The target is a DUF4198 domain-containing protein from Vibrio, possibly a single domain of it.

Target sequence: MLIMSVSFMFDFFKPYKLKISPEVNGVIKKQGEPVKNMEVTLLAGLNDYKEVIAFTDRDGRFHFDELIQGLWFKPSALNTNVIGIQITAKFNNHDVLLWSSDSGLSIHDYITNNLKNLECDIESQESEYHFKNRVVEKGADHLVFGVCKLSGFDSKYQEEE

Starting minibinder: MRKTALENLQEILEILEEEKRRGANVTGAIRAVRYAIRLIKRGQRNFTLAVFFRIERGGRTTYKQFSVEGDPSDEELREILEELRRIVR

Structure prediction before any mutation:
């Protein structure tokens, strides 16, 4: 049973809407074979968050619709306002990080393009992907963490061990 | 960098790792905190930290996000630590 009545009432009356996650399509495999019935959780938001749970199908695929968050005040580029997106899968009674990103007040192409077709091996080592900031001169790199294979990054790192 | 900021982040990490052992979905939060610790140890304080977690305690589910962009103060991190301690109690 979802307890959404209070959240729905707040969002309905809020004058500003913010896209906090694009549509997500992905596939989870283990050693080349799809993993079915795996619980996948999407958490996304700005100073709050929405949670959506999906399960992989027999082909190991999962899907989330894009998410919109209502806001009482127009979002500002002032300090501390970033949209977070985290996707985890429950494997052997623990959560594996498929995707973790932070972006200012908008969803950039590196997020939308990679979440359109996210390819994951549940036993892969987590990687740190860097995408150069092409909007803000001398801006910090955009970072994505997770076990999935991404494209369009400028550099990729994995921790020892 | 003051040791107080690093100490607060390390305590936050310890709580999150214990909650992970208890079954909470805090994996992304742990990654964010580990990244911040790494930057502080390298002398860099200009970073973005978004910590999302869901913790179930006593039949209640608590959802929290902490977002920090820039150079967080020792006090800012201590407030986050105290809130986390309250949630997991």
């Amino acid at each position: 049973m979802l307890i959404m009545s209070v959240s729905f009432m707040f969002d309905f009356f809020k004058p500003y809407k913010l896209k906090i996650s694009p549509e997500v399509n992905g596939v989870i495999k283990k050693q080349g074979e799809p993993v079915k019935n795996m619980e996948v959780t999407l958490l996304a938001g700005l100073n709050d968050y929405k949670e959506v749970i999906a399960f992989t199908d027999r082909d190991g695929r999962f899907h989330f619709d894009e998410l919109i968050q209502g806001l009482w005040f127009k979002p500002s580029a002032l300090n501390t306002n970033v949209i977070g997106i985290q996707i985890t899968a429950k494997f052997n009674n623990h959560d594996v990080l498929l995707w973790s990103s932070d972006s200012g007040l908008s969803i950039h192409d590196y997020i939308t393009n990679n979440l359109k077709n996210l390819e994951c091996d549940i036993e892969s080592q987590e990687s740190e992907y860097h995408f150069k900031n092409r909007v803000v001169e001398k801006g910090a790199d955009h970072l994505v963490f997770g076990v999935c294979k991404l494209s369009g990054f400028d550099s990729k790192y994995q921790e020892e061990e | 960098m003051r040791k107080t900021a690093l100490e607060n982040l390390q305590e936050i990490l310890e709580i999150l790792e214990e909650e992970k052992r208890r079954g909470a979905n805090v994996t992304g939060a742990i990654r964010a905190v580990r990244y911040a610790i790494r930057l502080i140890k390298r002398g860099q304080r200009n970073f973005t930290l978004a910590v999302f977690f869901r913790i179930e305690r006593g039949g209640r589910t608590t959802y929290k996000q902490f977002s920090v962009e820039g150079d967080p103060s020792d006090e800012e991190l201590r407030e986050i630590l105290e809130e986390l301690r309250r949630i997991v109690r």

All structures and changes in binding described here come from prediction, not from measurement.

The first mutant, R31→A, is predicted to strengthen binding. In the binder's second helix, R31 lies against the target's L97 and F145 and forms salt bridges with E126 and E159. Alanine keeps only the F145 contact, but the binder shifts: its A50 meets the target's D102, and its F52 gains a backbone hydrogen bond to the target's Q86. The long arginine may have prevented a closer fit. This mutant becomes the baseline, the design on which further mutations are made.

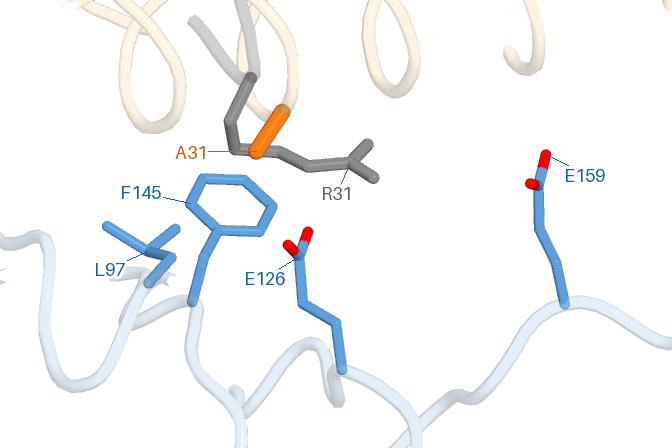
R31→A near the target's L97, E126, F145 and E159, with the old side chain gray, the new one orange and target residues blue. The close-ups each come from a single predicted structure, whose polar contacts are dashed; only those that persist from model to model count as bonds in the text.

With T27→L, computed binding goes up. In the same helix, threonine packs against the target's L97, whereas leucine covers D95, V96 and L97. The larger nonpolar side chain probably buries more of this strand, outweighing a lost hydrogen bond between the binder's N25 and the target's T88. L27 joins the baseline.

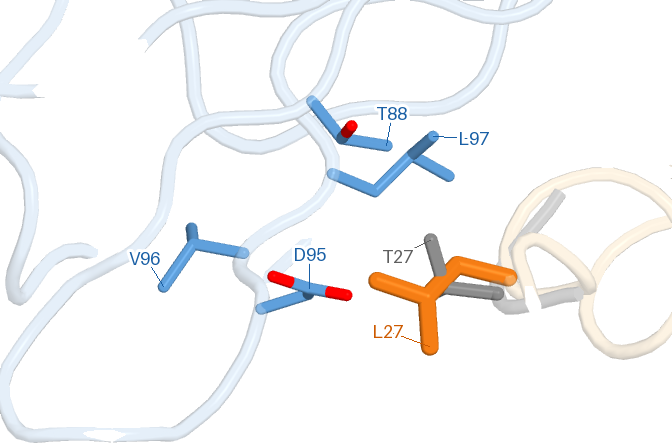
T27→L beside the target's T88, D95, V96 and L97.

R38→A/R54→H is predicted to destabilize the complex severely. In the baseline, R38 on the second helix pairs with the target's E128 and rests against Y157, while R54 on the binder's first strand pairs with the target's E51. Alanine has no charge and histidine is mostly neutral, so both salt bridges are probably lost. The mutant cannot be placed reliably on the target, and neither mutation can be singled out.

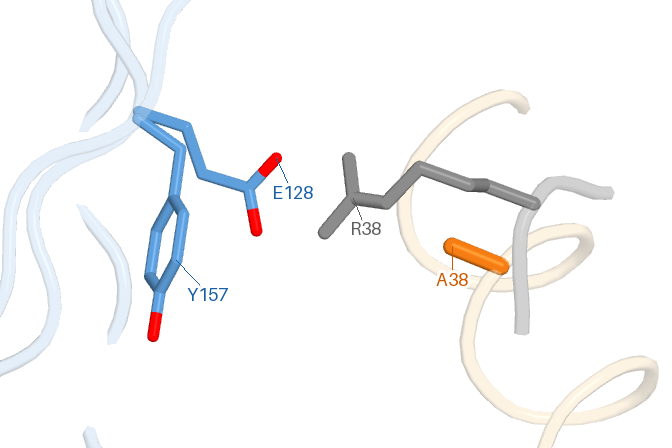
R38→A with the target's E128 and Y157.

F52→Y/R54→G leaves computed binding about the same. On the first strand, Y52 gives up phenylalanine's packing with the target's L43 and Q86, but touches I83 and hydrogen-bonds to the backbone of V82. G54 loses the salt bridge to the target's E51. Either that bridge matters little or the tyrosine compensates, and the baseline is unchanged.

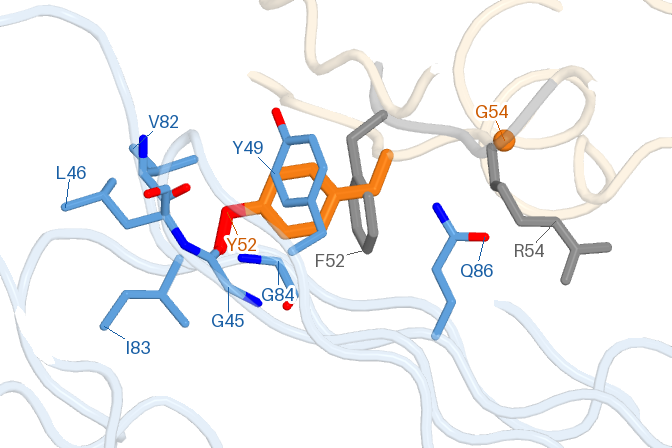
F52→Y/R54→G with target residues including Y49, V82, I83, G84 and Q86.

For R38→H/F52→G, computed binding falls steeply. No dependable binding arrangement emerges, so only the old contacts offer clues. The binder loses the arginine that pairs with the target's E128, along with the ring that covers the target's L43, Y49, G84 and Q86. Glycine may also loosen the binder's strand, and any of these effects could contribute.

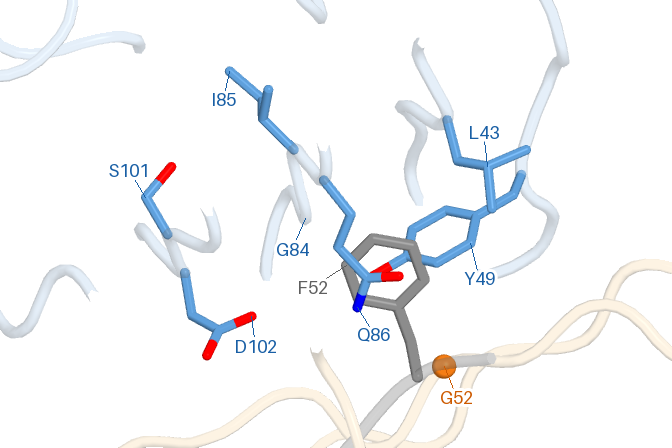
F52→G among target residues including L43, Y49, G84 and Q86.

T48→N/E69→S is predicted to stabilize the complex. Position 48, on the first strand, only grazes the target's A140 before and after, and position 69, on the second strand, has no lasting contact in either form. Elsewhere, the binder's L49 now packs against the target's F145, and its A50 forms a backbone hydrogen bond with the target's D102, while hydrogen bonds to the target's E51 and T80 disappear. The effect seems indirect, perhaps a resettling of the strands. Both mutations enter the baseline.

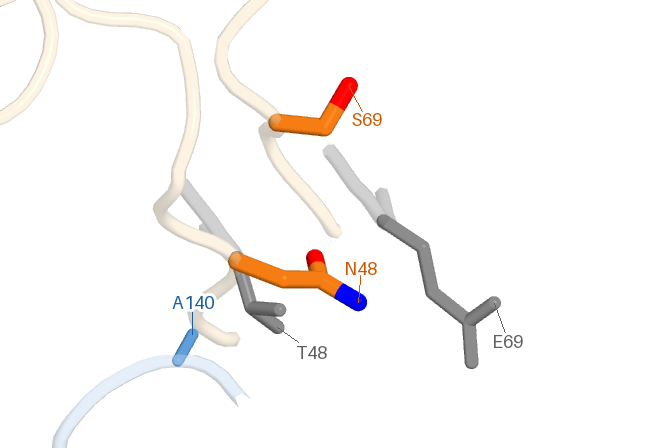
T48→N/E69→S with the target's A140.

N25→K is predicted to have little effect on binding. The asparagine, in a binder loop, only brushes the target around L43, Q86 and T88. Lysine packs against the target's L43 and forms a salt bridge with D95, but the binder's Y63 loses its own contact with L43, and its Q65 loses a hydrogen bond to the target's Y49. Gains and losses may cancel, and N25 stays.

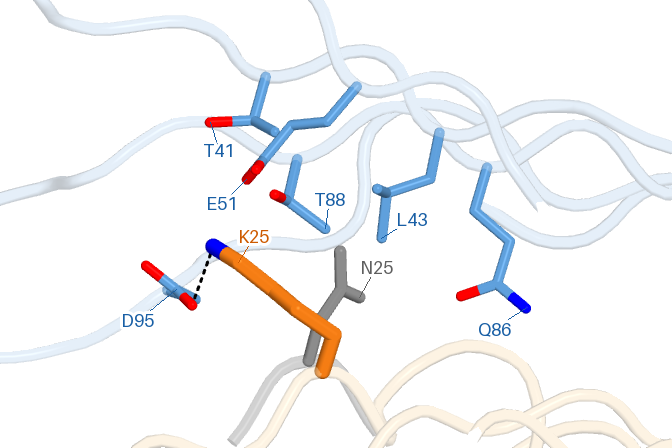
N25→K near the target's L43, Q86, T88 and D95.

Computed binding holds steady with T61→S. On the second strand, threonine has no consistent contact, while serine hydrogen-bonds to the target's Y49. The binder's Q65 meanwhile loses its hydrogen bond to that tyrosine, so one partner may simply replace another. The mutation is not kept.

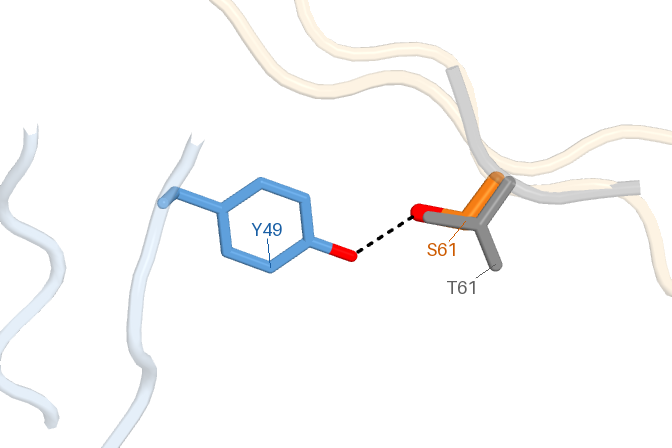
T61→S beside the target's Y49.

R38→K is predicted to weaken binding greatly. Lysine retains the salt bridge with the target's E128 but loses the packing against Y157. The binder's F52 and Q65 also lose contacts with the target's I85 and Y49, respectively. Positive charge alone is evidently not enough, and arginine's flat guanidinium group may be needed for its packing and hydrogen-bond geometry. Losing R38 could therefore account for much of the predicted drop in both earlier mutants that replaced it.

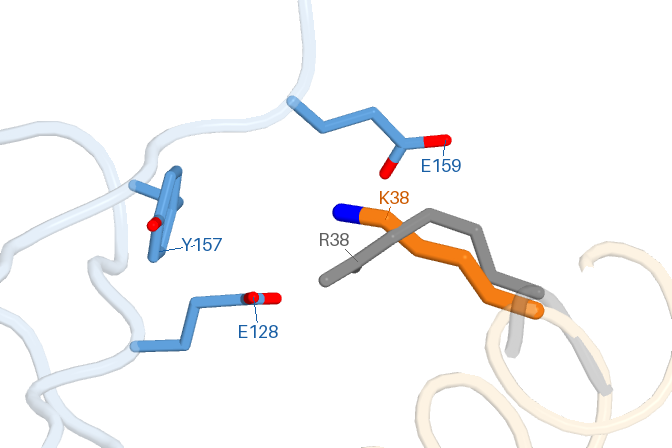
R38→K with the target's E128, Y157 and E159.

With N25→K/L49→N, computed binding goes down. K25 again reaches the target's L43 and D95. On the first strand, N49 barely reaches the target's F145, against which leucine packed, and the backbone hydrogen bond from the binder's F52 to the target's Q86 is lost. Since N25→K alone made little difference, L49→N is the likelier cause, perhaps because a polar amide is poorly suited to lie near the target's L143 and F145.

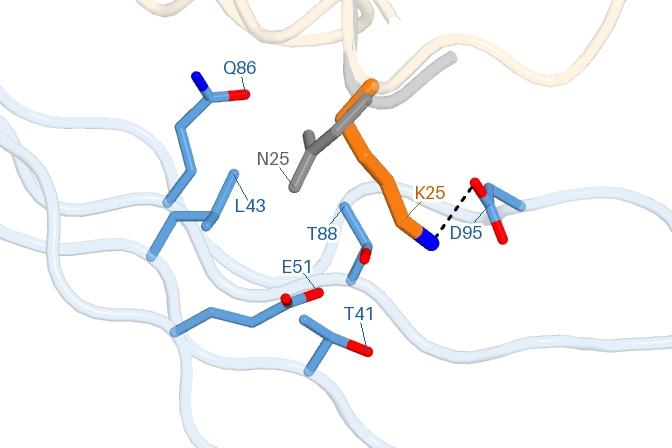
N25→K with target residues including L43, T88 and D95.

Y63→K/Q65→V is predicted to destabilize the complex substantially. Both positions lie on the second strand. K63 still touches the target's Y49 but no longer L43. V65 cannot reproduce glutamine's hydrogen bonds to the target's Y49 and V82 backbone, and it loses the packing with N81. The binder's first strand also loses backbone hydrogen bonds to the target's Q86 and D102. Despite some new hydrogen bonds elsewhere, the sheet appears less well seated, though the share of each mutation is unknown.

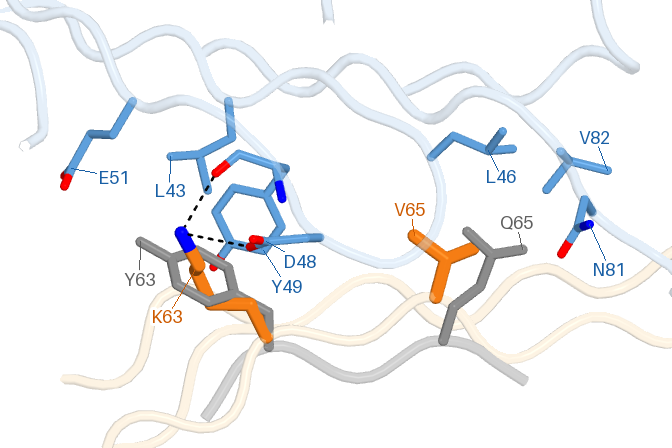
Y63→K/Q65→V with target residues including L43, Y49, N81 and V82.

E18→R makes no appreciable difference to computed binding. This position on the first helix has no persistent target contact with either residue, which probably explains why reversing its charge is tolerated. E18 remains.

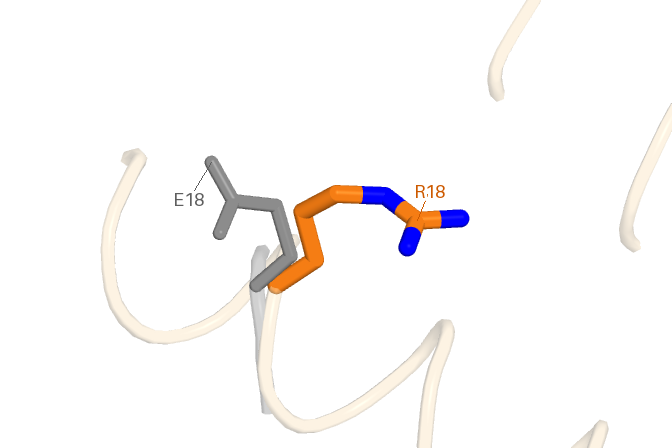
E18→R, with no target residue near enough to be drawn.

A31→E is predicted to weaken binding. Glutamate keeps alanine's contact with the target's F145 but also presses against the target's E126, bringing like charges together. The binder's L49 loses its packing with F145 as well. Repulsion is a plausible cause, and so is length, since the oppositely charged arginine also fared worse than alanine here.

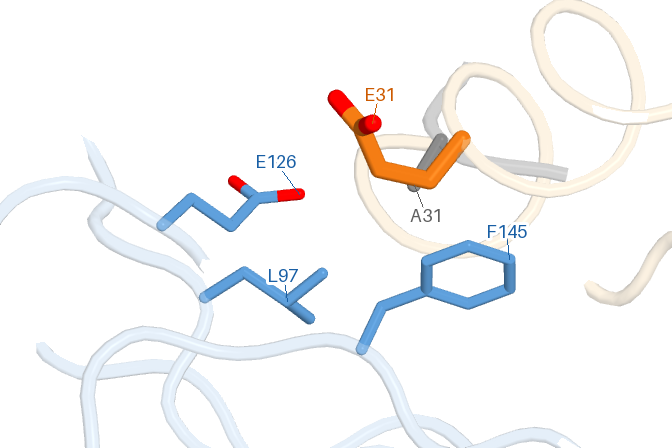
A31→E near the target's L97, E126 and F145.

Computed binding is essentially unchanged by Q10→E. Neither side chain engages the target from this site on the first helix, so the added charge seems to have nothing to act on. The baseline keeps Q10.

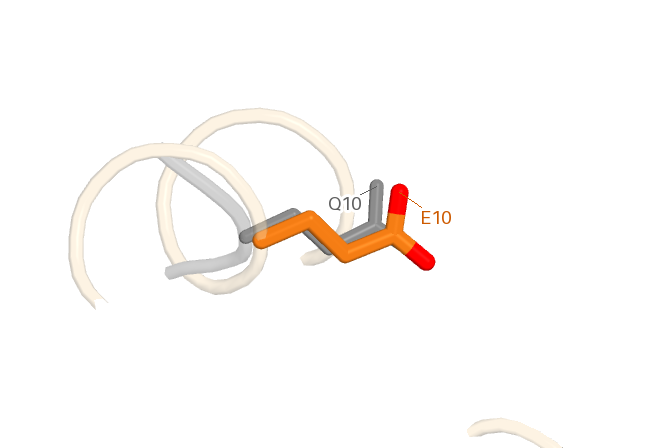
Q10→E, which has no target residue close enough to show.

A31→D/L39→E is predicted to stabilize the complex. D31 touches the target's F145 and sits near the like-charged E126, but unlike the longer glutamate it does not pack against E126. Position 39, also on the second helix, has no steady contact before or after. The binder's F52 shifts toward the target's V82, I83 and D102, leaving Y49, I85 and its backbone hydrogen bond with Q86. These contacts do not clearly explain the gain, and neither mutation is tested alone. Both are carried forward.

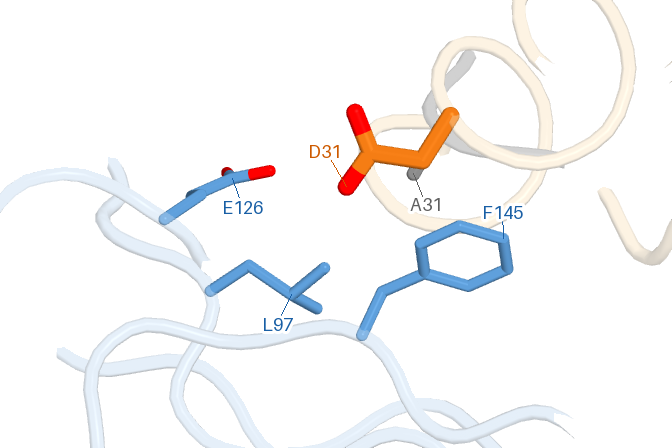
A31→D near the target's L97, E126 and F145.

L49→P is predicted to leave binding much as it is. Proline loses the packing with the target's F145 and only skims D102 and L143, while the binder's N46 gains a hydrogen bond to the backbone of the target's K138. The F145 contact thus appears dispensable here, suggesting that asparagine's earlier cost lay more in its polarity, although the baseline has since changed. L49 is retained.

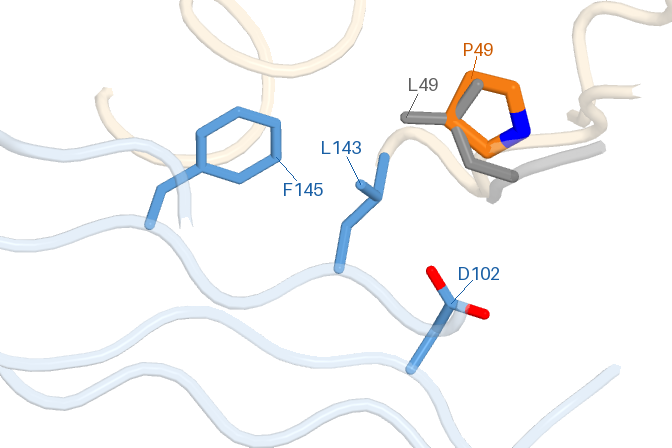
L49→P with the target's D102, L143 and F145.

The best design carries T27→L/R31→D/L39→E/T48→N/E69→S. It is predicted to bind far more strongly than the starting design, with a confidently modelled interface.

Final sequence: MRKTALENLQEILEILEEEKRRGANVLGAIDAVRYAIREIKRGQRNFNLAVFFRIERGGRTTYKQFSVSGDPSDEELREILEELRRIVR

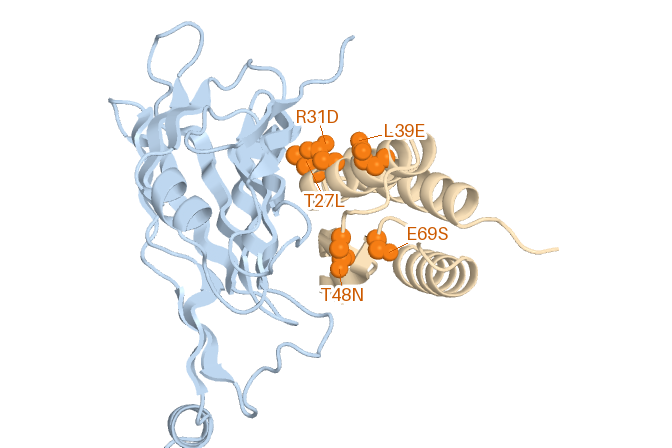
The whole final complex, with the target pale blue, the binder pale orange and side chains that differ from the start as orange spheres.

The predictions favor a binder that lays a helix and two strands against this target. On the helix, they favor leucine at 27 over the target's D95, V96 and L97, a short side chain at 31 beside F145, and above all arginine at 38 facing E128. The binder's Y35 also covers the target's H130, L143 and F145, though it is never varied.

On the strands, they favor a nonpolar residue at 49 and an aromatic ring at 52 near the target's V82 to G84. They also favor keeping Y63 against the target's L43 and Y49, and Q65 hydrogen-bonded to the V82 backbone, although these two are only tested together. The N48/S69 and D31/E39 pairs help computed binding for less obvious reasons.

The changes to avoid are replacing R38, even with lysine, putting a long charged residue at 31 or asparagine at 49, and stripping away Y63 and Q65 together. Adding a salt bridge from position 25 or changing the charge at 10 or 18 brings no predicted benefit.